The target is a bacterial transcription regulator PadR N-terminal domain-containing protein.

Target sequence: MKPFNIEISNLSKNCNEALILAILSEEKKHGYQIALEVEERSGGMFKFNHGTLYPILHKLEKDGLVTGTWEEESIKRKRKYYSLSNKGKEYLAGQQAGWQNFFRAFFEIMGKGIR

Starting minibinder sequence: MREFHNWIKEQIDRVIEVIRKLMKLARKVGNKKGYGQLERQLEEAQDLDRRLDAVRDNPTLVDLVIIVPALQKLALRVLAVAKILIAEEKPMNQ

Here is the predicted structure of the unmutated complex.
Amino acid sequence: MKPFNIEISNLSKNCNEALILAILSEEKKHGYQIALEVEERSGGMFKFNHGTLYPILHKLEKDGLVTGTWEEESIKRKRKYYSLSNKGKEYLAGQQAGWQNFFRAFFEIMGKGIR
Amino acid sequence: MREFHNWIKEQIDRVIEVIRKLMKLARKVGNKKGYGQLERQLEEAQDLDRRLDAVRDNPTLVDLVIIVPALQKLALRVLAVAKILIAEEKPMNQ
Repeated sequence: MKPFNIEISNLSKNCNEALILAILSEEKKHGYQIALEVEERSGGMFKFNHGTLYPILHKLEKDGLVTGTWEEESIKRKRKYYSLSNKGKEYLAGQQAGWQNFFRAFFEIMGKGIR
Repeated sequence: MREFHNWIKEQIDRVIEVIRKLMKLARKVGNKKGYGQLERQLEEAQDLDRRLDAVRDNPTLVDLVIIVPALQKLALRVLAVAKILIAEEKPMNQ
């Protein structure tokens, strides 16, 4: 279970998930669009290649944070789109609260120790 | 998004303030290794501050999600040094 904000090993993992969820909060996108937008909006600092992005999307879908739907682009062509679920919206909002709680606790500890 | 950017700026400024106070403590107790670690940590915090400033006019959630975990990791390393320095200043536990 559970507290994403406490375990150090989960920090970079939570960053990737929050990034994808944030992009999907604006509108549904297929995987290629997500990868392109991440690269463009980060100025190239983040790149999700095929081997990195799709395992994350699979986990997010399995956890119920995104929903995948198949849509026809033409008669014989389907493309899978991902959209942010209600659970995903709650998860993304919880990330901000976790960050706030972390720094509140950090500064409380520092204030007691170095006056 | 403006609020989130401003909140992150506040956290970075406060972390920098903490690091500078710890550097004074490191000098007081004569811990040269701790002082060197804090100098590098100050440089890291200032790099994050510059990255945040670079997106000040139109920050995106992506921009900000990159910076916050990096600041968290830095804060934990600052805390580790702080524990050592505080113990050296006041050996009697509180």

All structures and outcomes are computed rather than measured, each effect coming from a comparison of predicted interfaces.

The first mutant changes binder phenylalanine 4 to isoleucine in helix 1, where the ring rests on target Trp99. Versus the incumbent (the best design so far, here the starting one), it is predicted to bind about equally well. Ile4 meets target Gln96 instead, and binder Val78 loses touch with target Phe106. An aromatic ring seems dispensable here.

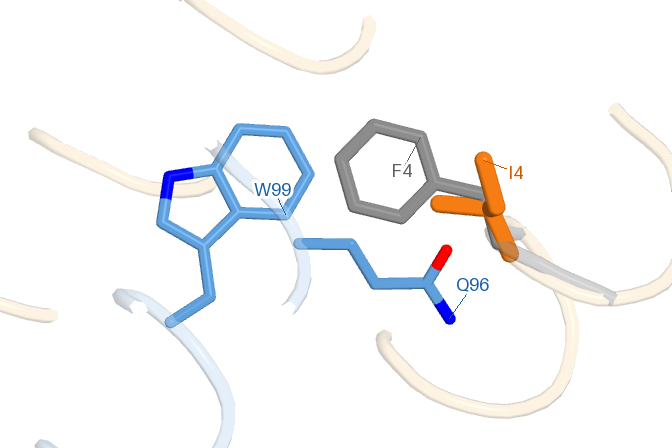
Phenylalanine 4 (gray) to isoleucine (orange), with target Gln96 and Trp99 (blue) and the old binder overlaid on the new pose. Each close-up shows one of several predicted models, with close polar atoms joined by dashes; a bond that most other predictions lack is treated as absent in the text.

Alanine 75 to tyrosine alters a helix 3 residue lying against target Phe102 and Phe106. Of the two designs, the better predicted binder is the incumbent. Tyr75 additionally reaches target Phe103 and Phe107, and other contacts form, but binder Val15 parts from Phe107. The bulky ring probably crowds an aromatic patch that a methyl group already fits.

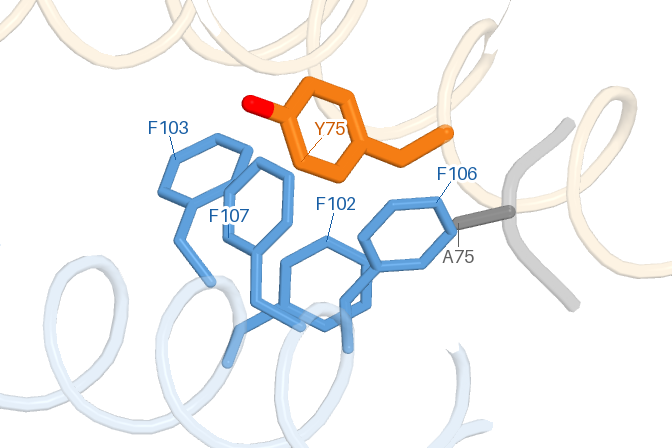
Alanine 75 to tyrosine, with target Phe102, Phe103, Phe106 and Phe107.

Leucine 71 to arginine replaces a helix 3 side chain that touches target Phe103. The result is a large loss in predicted binding relative to the incumbent. The mutant cannot be placed reliably on the target, so its contacts are unknown. A charge is likely costly to bury in this nonpolar setting.

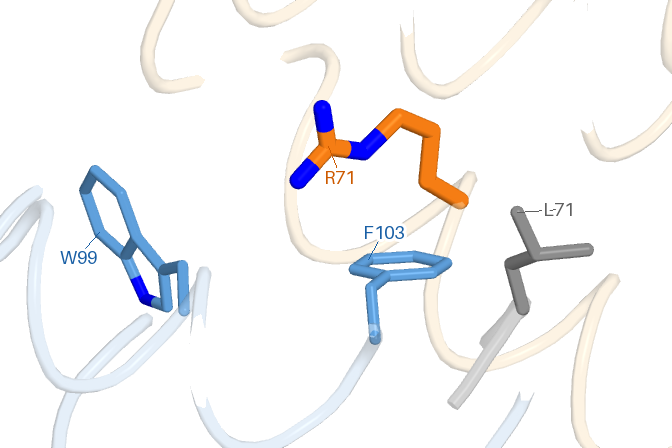
Leucine 71 to arginine, with target Trp99 and Phe103.

Arginine 51 to isoleucine alters helix 2, where the arginine leans on target Met45. Predicted binding holds steady versus the incumbent. Ile51 has no lasting target contact, while binder Lys83 gains one with target Phe4. The contact between arginine and methionine appears to contribute little.

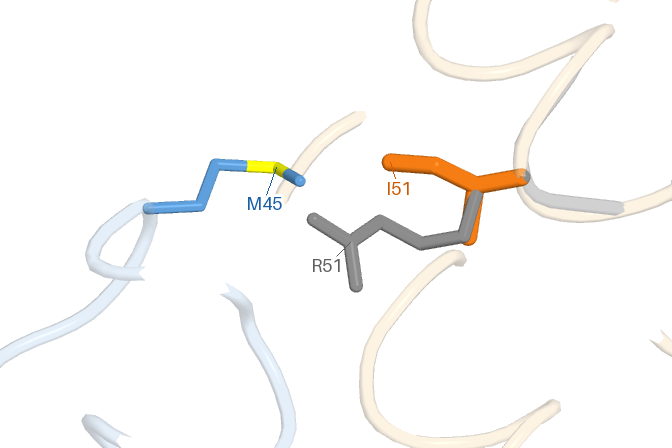
Arginine 51 to isoleucine, with target Met45 and the old binder overlaid on the new pose.

Arginine 51 to histidine puts a ring in place of the same neighbor of target Met45. Versus the incumbent, this mutant is expected to bind about as well. His51 does not consistently reach the target, but binder Ile66 picks up target Leu19 and Met45, which may compensate.

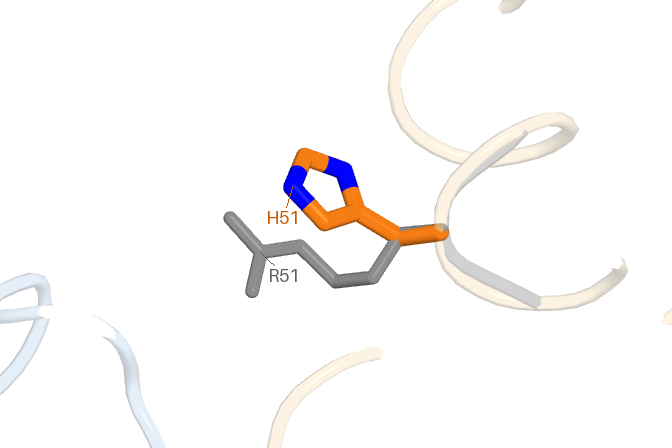
Arginine 51 to histidine, with the old binder overlaid on the new pose and no target residue near enough to show.

Arginine 51 to glutamine exchanges the charged side chain beside target Met45 for a neutral amide. Between mutant and incumbent, neither is clearly the better predicted binder. Gln51 also lacks a stable target partner, and binder Ile66 gains target Leu19. With such different residues tolerated, this position seems peripheral.

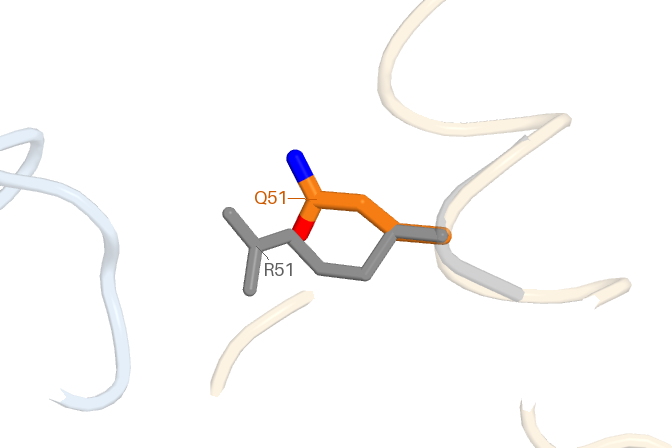
Arginine 51 to glutamine, with the old binder overlaid on the new pose and no target residue in range.

Glutamate 17 to aspartate shortens a helix 1 side chain that has no consistent target contact. The result is a gain in predicted binding, and this mutant becomes the incumbent. Asp17 also stays clear of the target, but binder Arg51 now hydrogen-bonds to the backbone of target Ser42, and binder Ile66 meets target Leu19. Each contact has also appeared in mutants that bring no gain, so they do not readily explain this one.

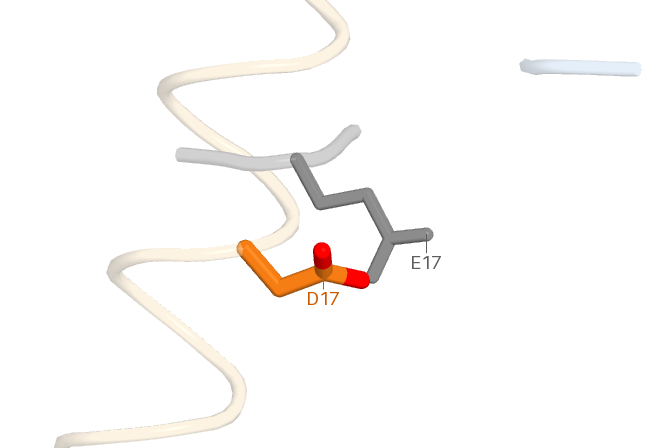
Glutamate 17 to aspartate, with no target residue close enough to draw.

With Asp17 carried forward, valine 62 to glutamate changes a helix 3 residue nestled among target Ala22, Ile23, Glu26 and Arg41. Predicted binding deteriorates sharply versus the incumbent. Glu62 forms a salt bridge with Arg41 but lies near the like charge of Glu26 and gives up Ala22 and Ile23. Binder Leu48 and Arg51 also lose target Met45, and binder Ala70 loses target Phe46. Repulsion and lost nonpolar packing probably outweigh the salt bridge.

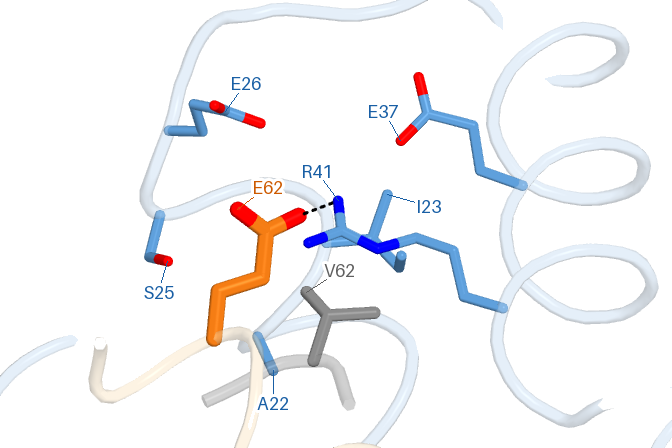
Valine 62 to glutamate, with target residues including Ala22, Ile23, Glu26 and Arg41.

Proline 69 to serine replaces a helix 3 residue in contact with target Cys15. Versus the incumbent, the mutant is predicted to bind far better, and it takes over that role. Ser69 keeps Cys15 and adds target Phe46, which binder Lys73 now also touches, while binder Gln72 loses target Phe103. Proline lacks the backbone hydrogen needed for regular helical hydrogen bonding, so its removal may let the helix settle more favorably against the target.

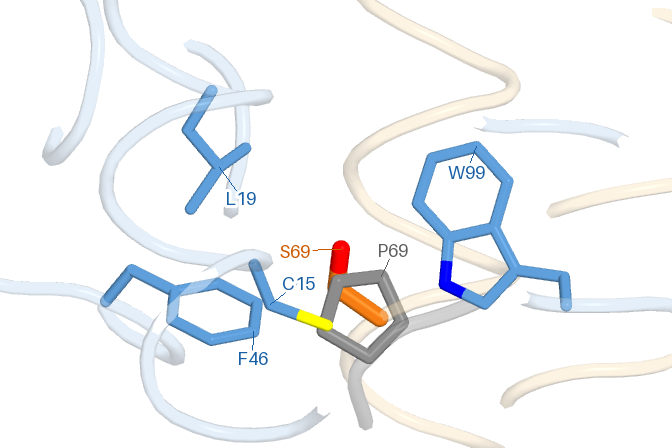
Proline 69 to serine, with target Cys15, Leu19, Phe46 and Trp99.

In the design carrying Asp17 and Ser69, leucine 76 to alanine trims a helix 3 side chain resting on target Phe102. Neither mutant nor incumbent emerges as the better predicted binder. Ala76 only grazes target Leu11 and Phe102, but binder Gln72 regains target Phe103 and binder Lys73 reaches target Ser12, perhaps offsetting the lost bulk.

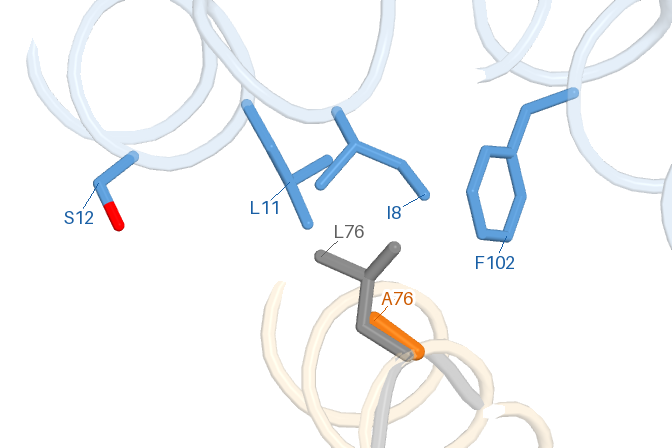
Leucine 76 to alanine, with target Ile8, Leu11, Ser12 and Phe102.

Histidine 5 to tyrosine affects a helix 1 position with no regular partner on the target. The computed binding result is parity with the incumbent. Tyr5 likewise finds no partner, which probably accounts for the tolerance, although binder Ile86 gains contact with target Ile114.

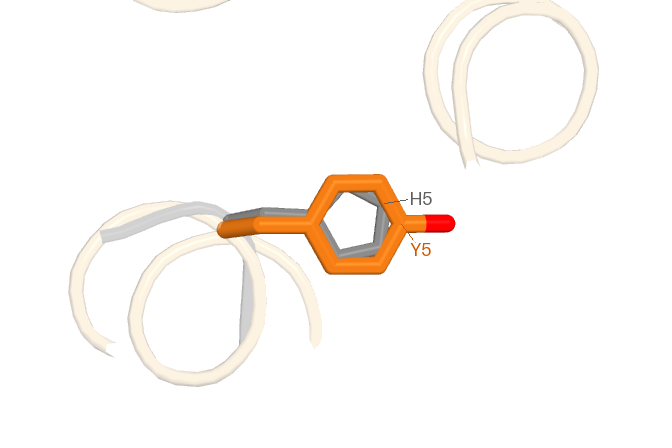
Histidine 5 to tyrosine, with no target residue near enough to appear.

Tryptophan 7 to phenylalanine shrinks a helix 1 ring that lies against target Trp99, Gln100 and Phe103. Modelled binding stays level with the incumbent. Phe7 keeps the same partners, and binder Ile86 again meets target Ile114. The smaller ring apparently covers this patch adequately.

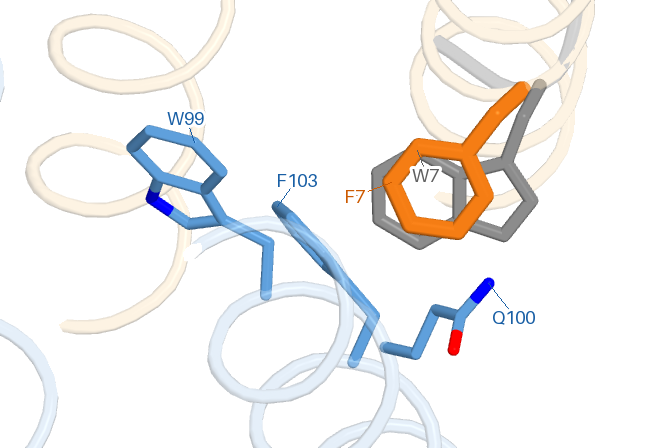
Tryptophan 7 to phenylalanine, with target Trp99, Gln100 and Phe103.

Leucine 79 to phenylalanine enlarges a helix 3 residue that touches target Met110. Versus the incumbent, the mutant is predicted to bind about equally well. Phe79 keeps Met110 and extends to target Phe4, Ile8 and Ile109, and binder Lys83 also reaches target Phe4. There seems to be room for a ring, but the added contacts bring no evident benefit.

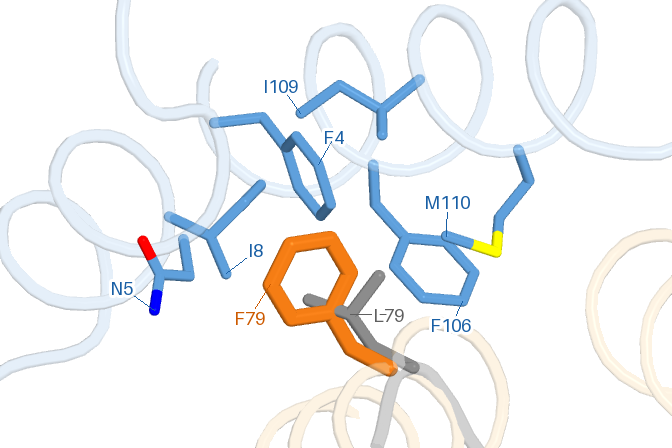
Leucine 79 to phenylalanine, with target residues including Phe4, Ile8, Ile109 and Met110.

Lysine 73 to leucine removes a helix 3 charge beside target Phe46. Of mutant and incumbent, neither has a clear lead in predicted binding. Leu73 retains Phe46 and, along with binder Leu76, touches target Leu11. Binder Gln72 gains packing against target Trp99 and Phe103, while binder Phe4 loses target Gln96. The hydrocarbon stem of lysine may already supply much of what leucine offers.

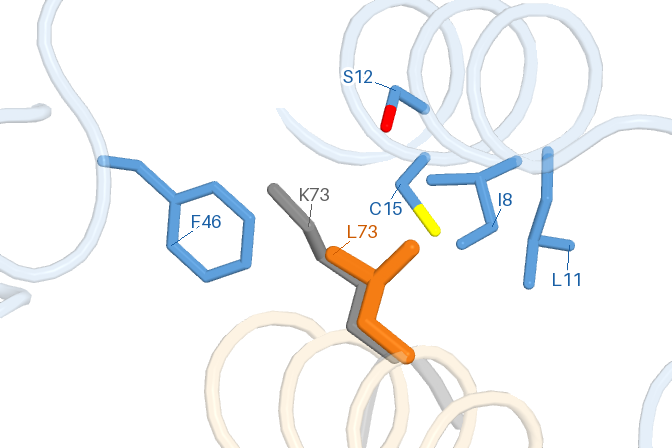
Lysine 73 to leucine, with target Ile8, Leu11, Ser12, Cys15 and Phe46.

Valine 78 to isoleucine adds a carbon to a helix 3 side chain set against target Phe106. The outcome for predicted binding is parity with the incumbent. Ile78 keeps the same partner and gains no others, suggesting that either branched side chain suffices.

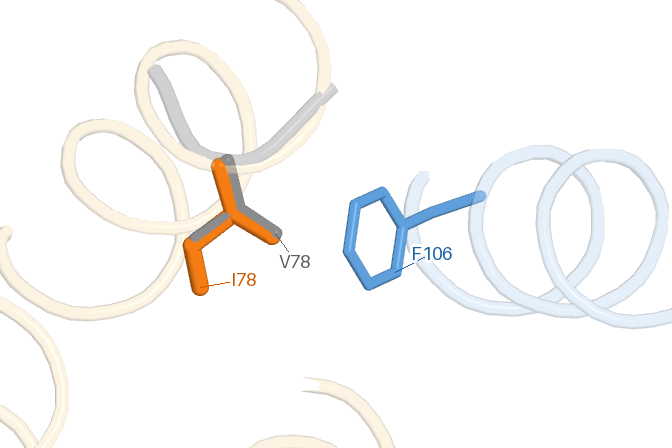
Valine 78 to isoleucine, with target Phe106.

Glutamine 11 to tyrosine replaces a helix 1 amide that abuts target Phe103. Predicted binding is essentially unchanged from the incumbent. Tyr11 spans target Gln100, Phe103 and Phe107, while binder Trp7 trades Phe103 for target Gln96. The neighboring binder rings may compete for the same surface.

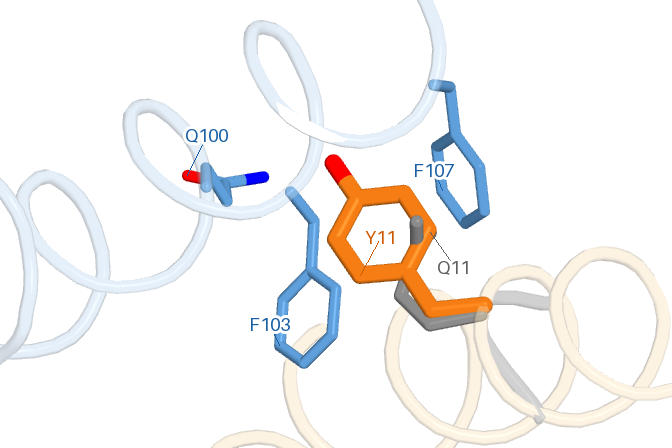
Glutamine 11 to tyrosine, with target Gln100, Phe103 and Phe107.

The best design overall carries only glutamate 17 to aspartate and proline 69 to serine. It is predicted to bind far better than the starting design, and its interface is modelled with confidence.

Final sequence: MREFHNWIKEQIDRVIDVIRKLMKLARKVGNKKGYGQLERQLEEAQDLDRRLDAVRDNPTLVDLVIIVSALQKLALRVLAVAKILIAEEKPMNQ

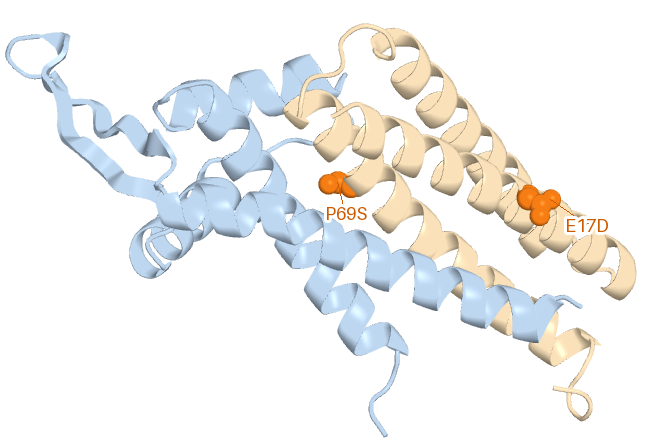
The final complex, with the target pale blue, the binder pale orange and the replaced side chains, Asp17 and Ser69, as orange spheres.

The predictions favor a binder that lays a largely nonpolar helical face on target Trp99, Phe102, Phe103, Phe106, Phe107 and Met110. Binder positions 4, 7, 11, 14, 15 and 18 in helix 1 and 68, 71, 72, 75, 76, 78, 79 and 82 in helix 3 cover that surface. Binder positions 62, 65, 66, 69 and 70 engage an adjoining patch that includes target Cys15, Leu19, Ala22, Ile23 and Phe46.

Within the binder, the predictions prefer valine to an acid at 62, serine to proline at 69, leucine to arginine at 71 and a small side chain at 75. They also prefer aspartate at 17, for unclear reasons. Alternative nonpolar side chains are tolerated at 4, 7, 76, 78 and 79, as are the replacements tried at 5, 11, 51 and 73, but extra contacts alone do not ensure better predicted binding. The features to avoid are a proline within helix 3, a bulky ring at 75, a charge against target Phe103 and an acid beside target Glu26, even when it makes a salt bridge.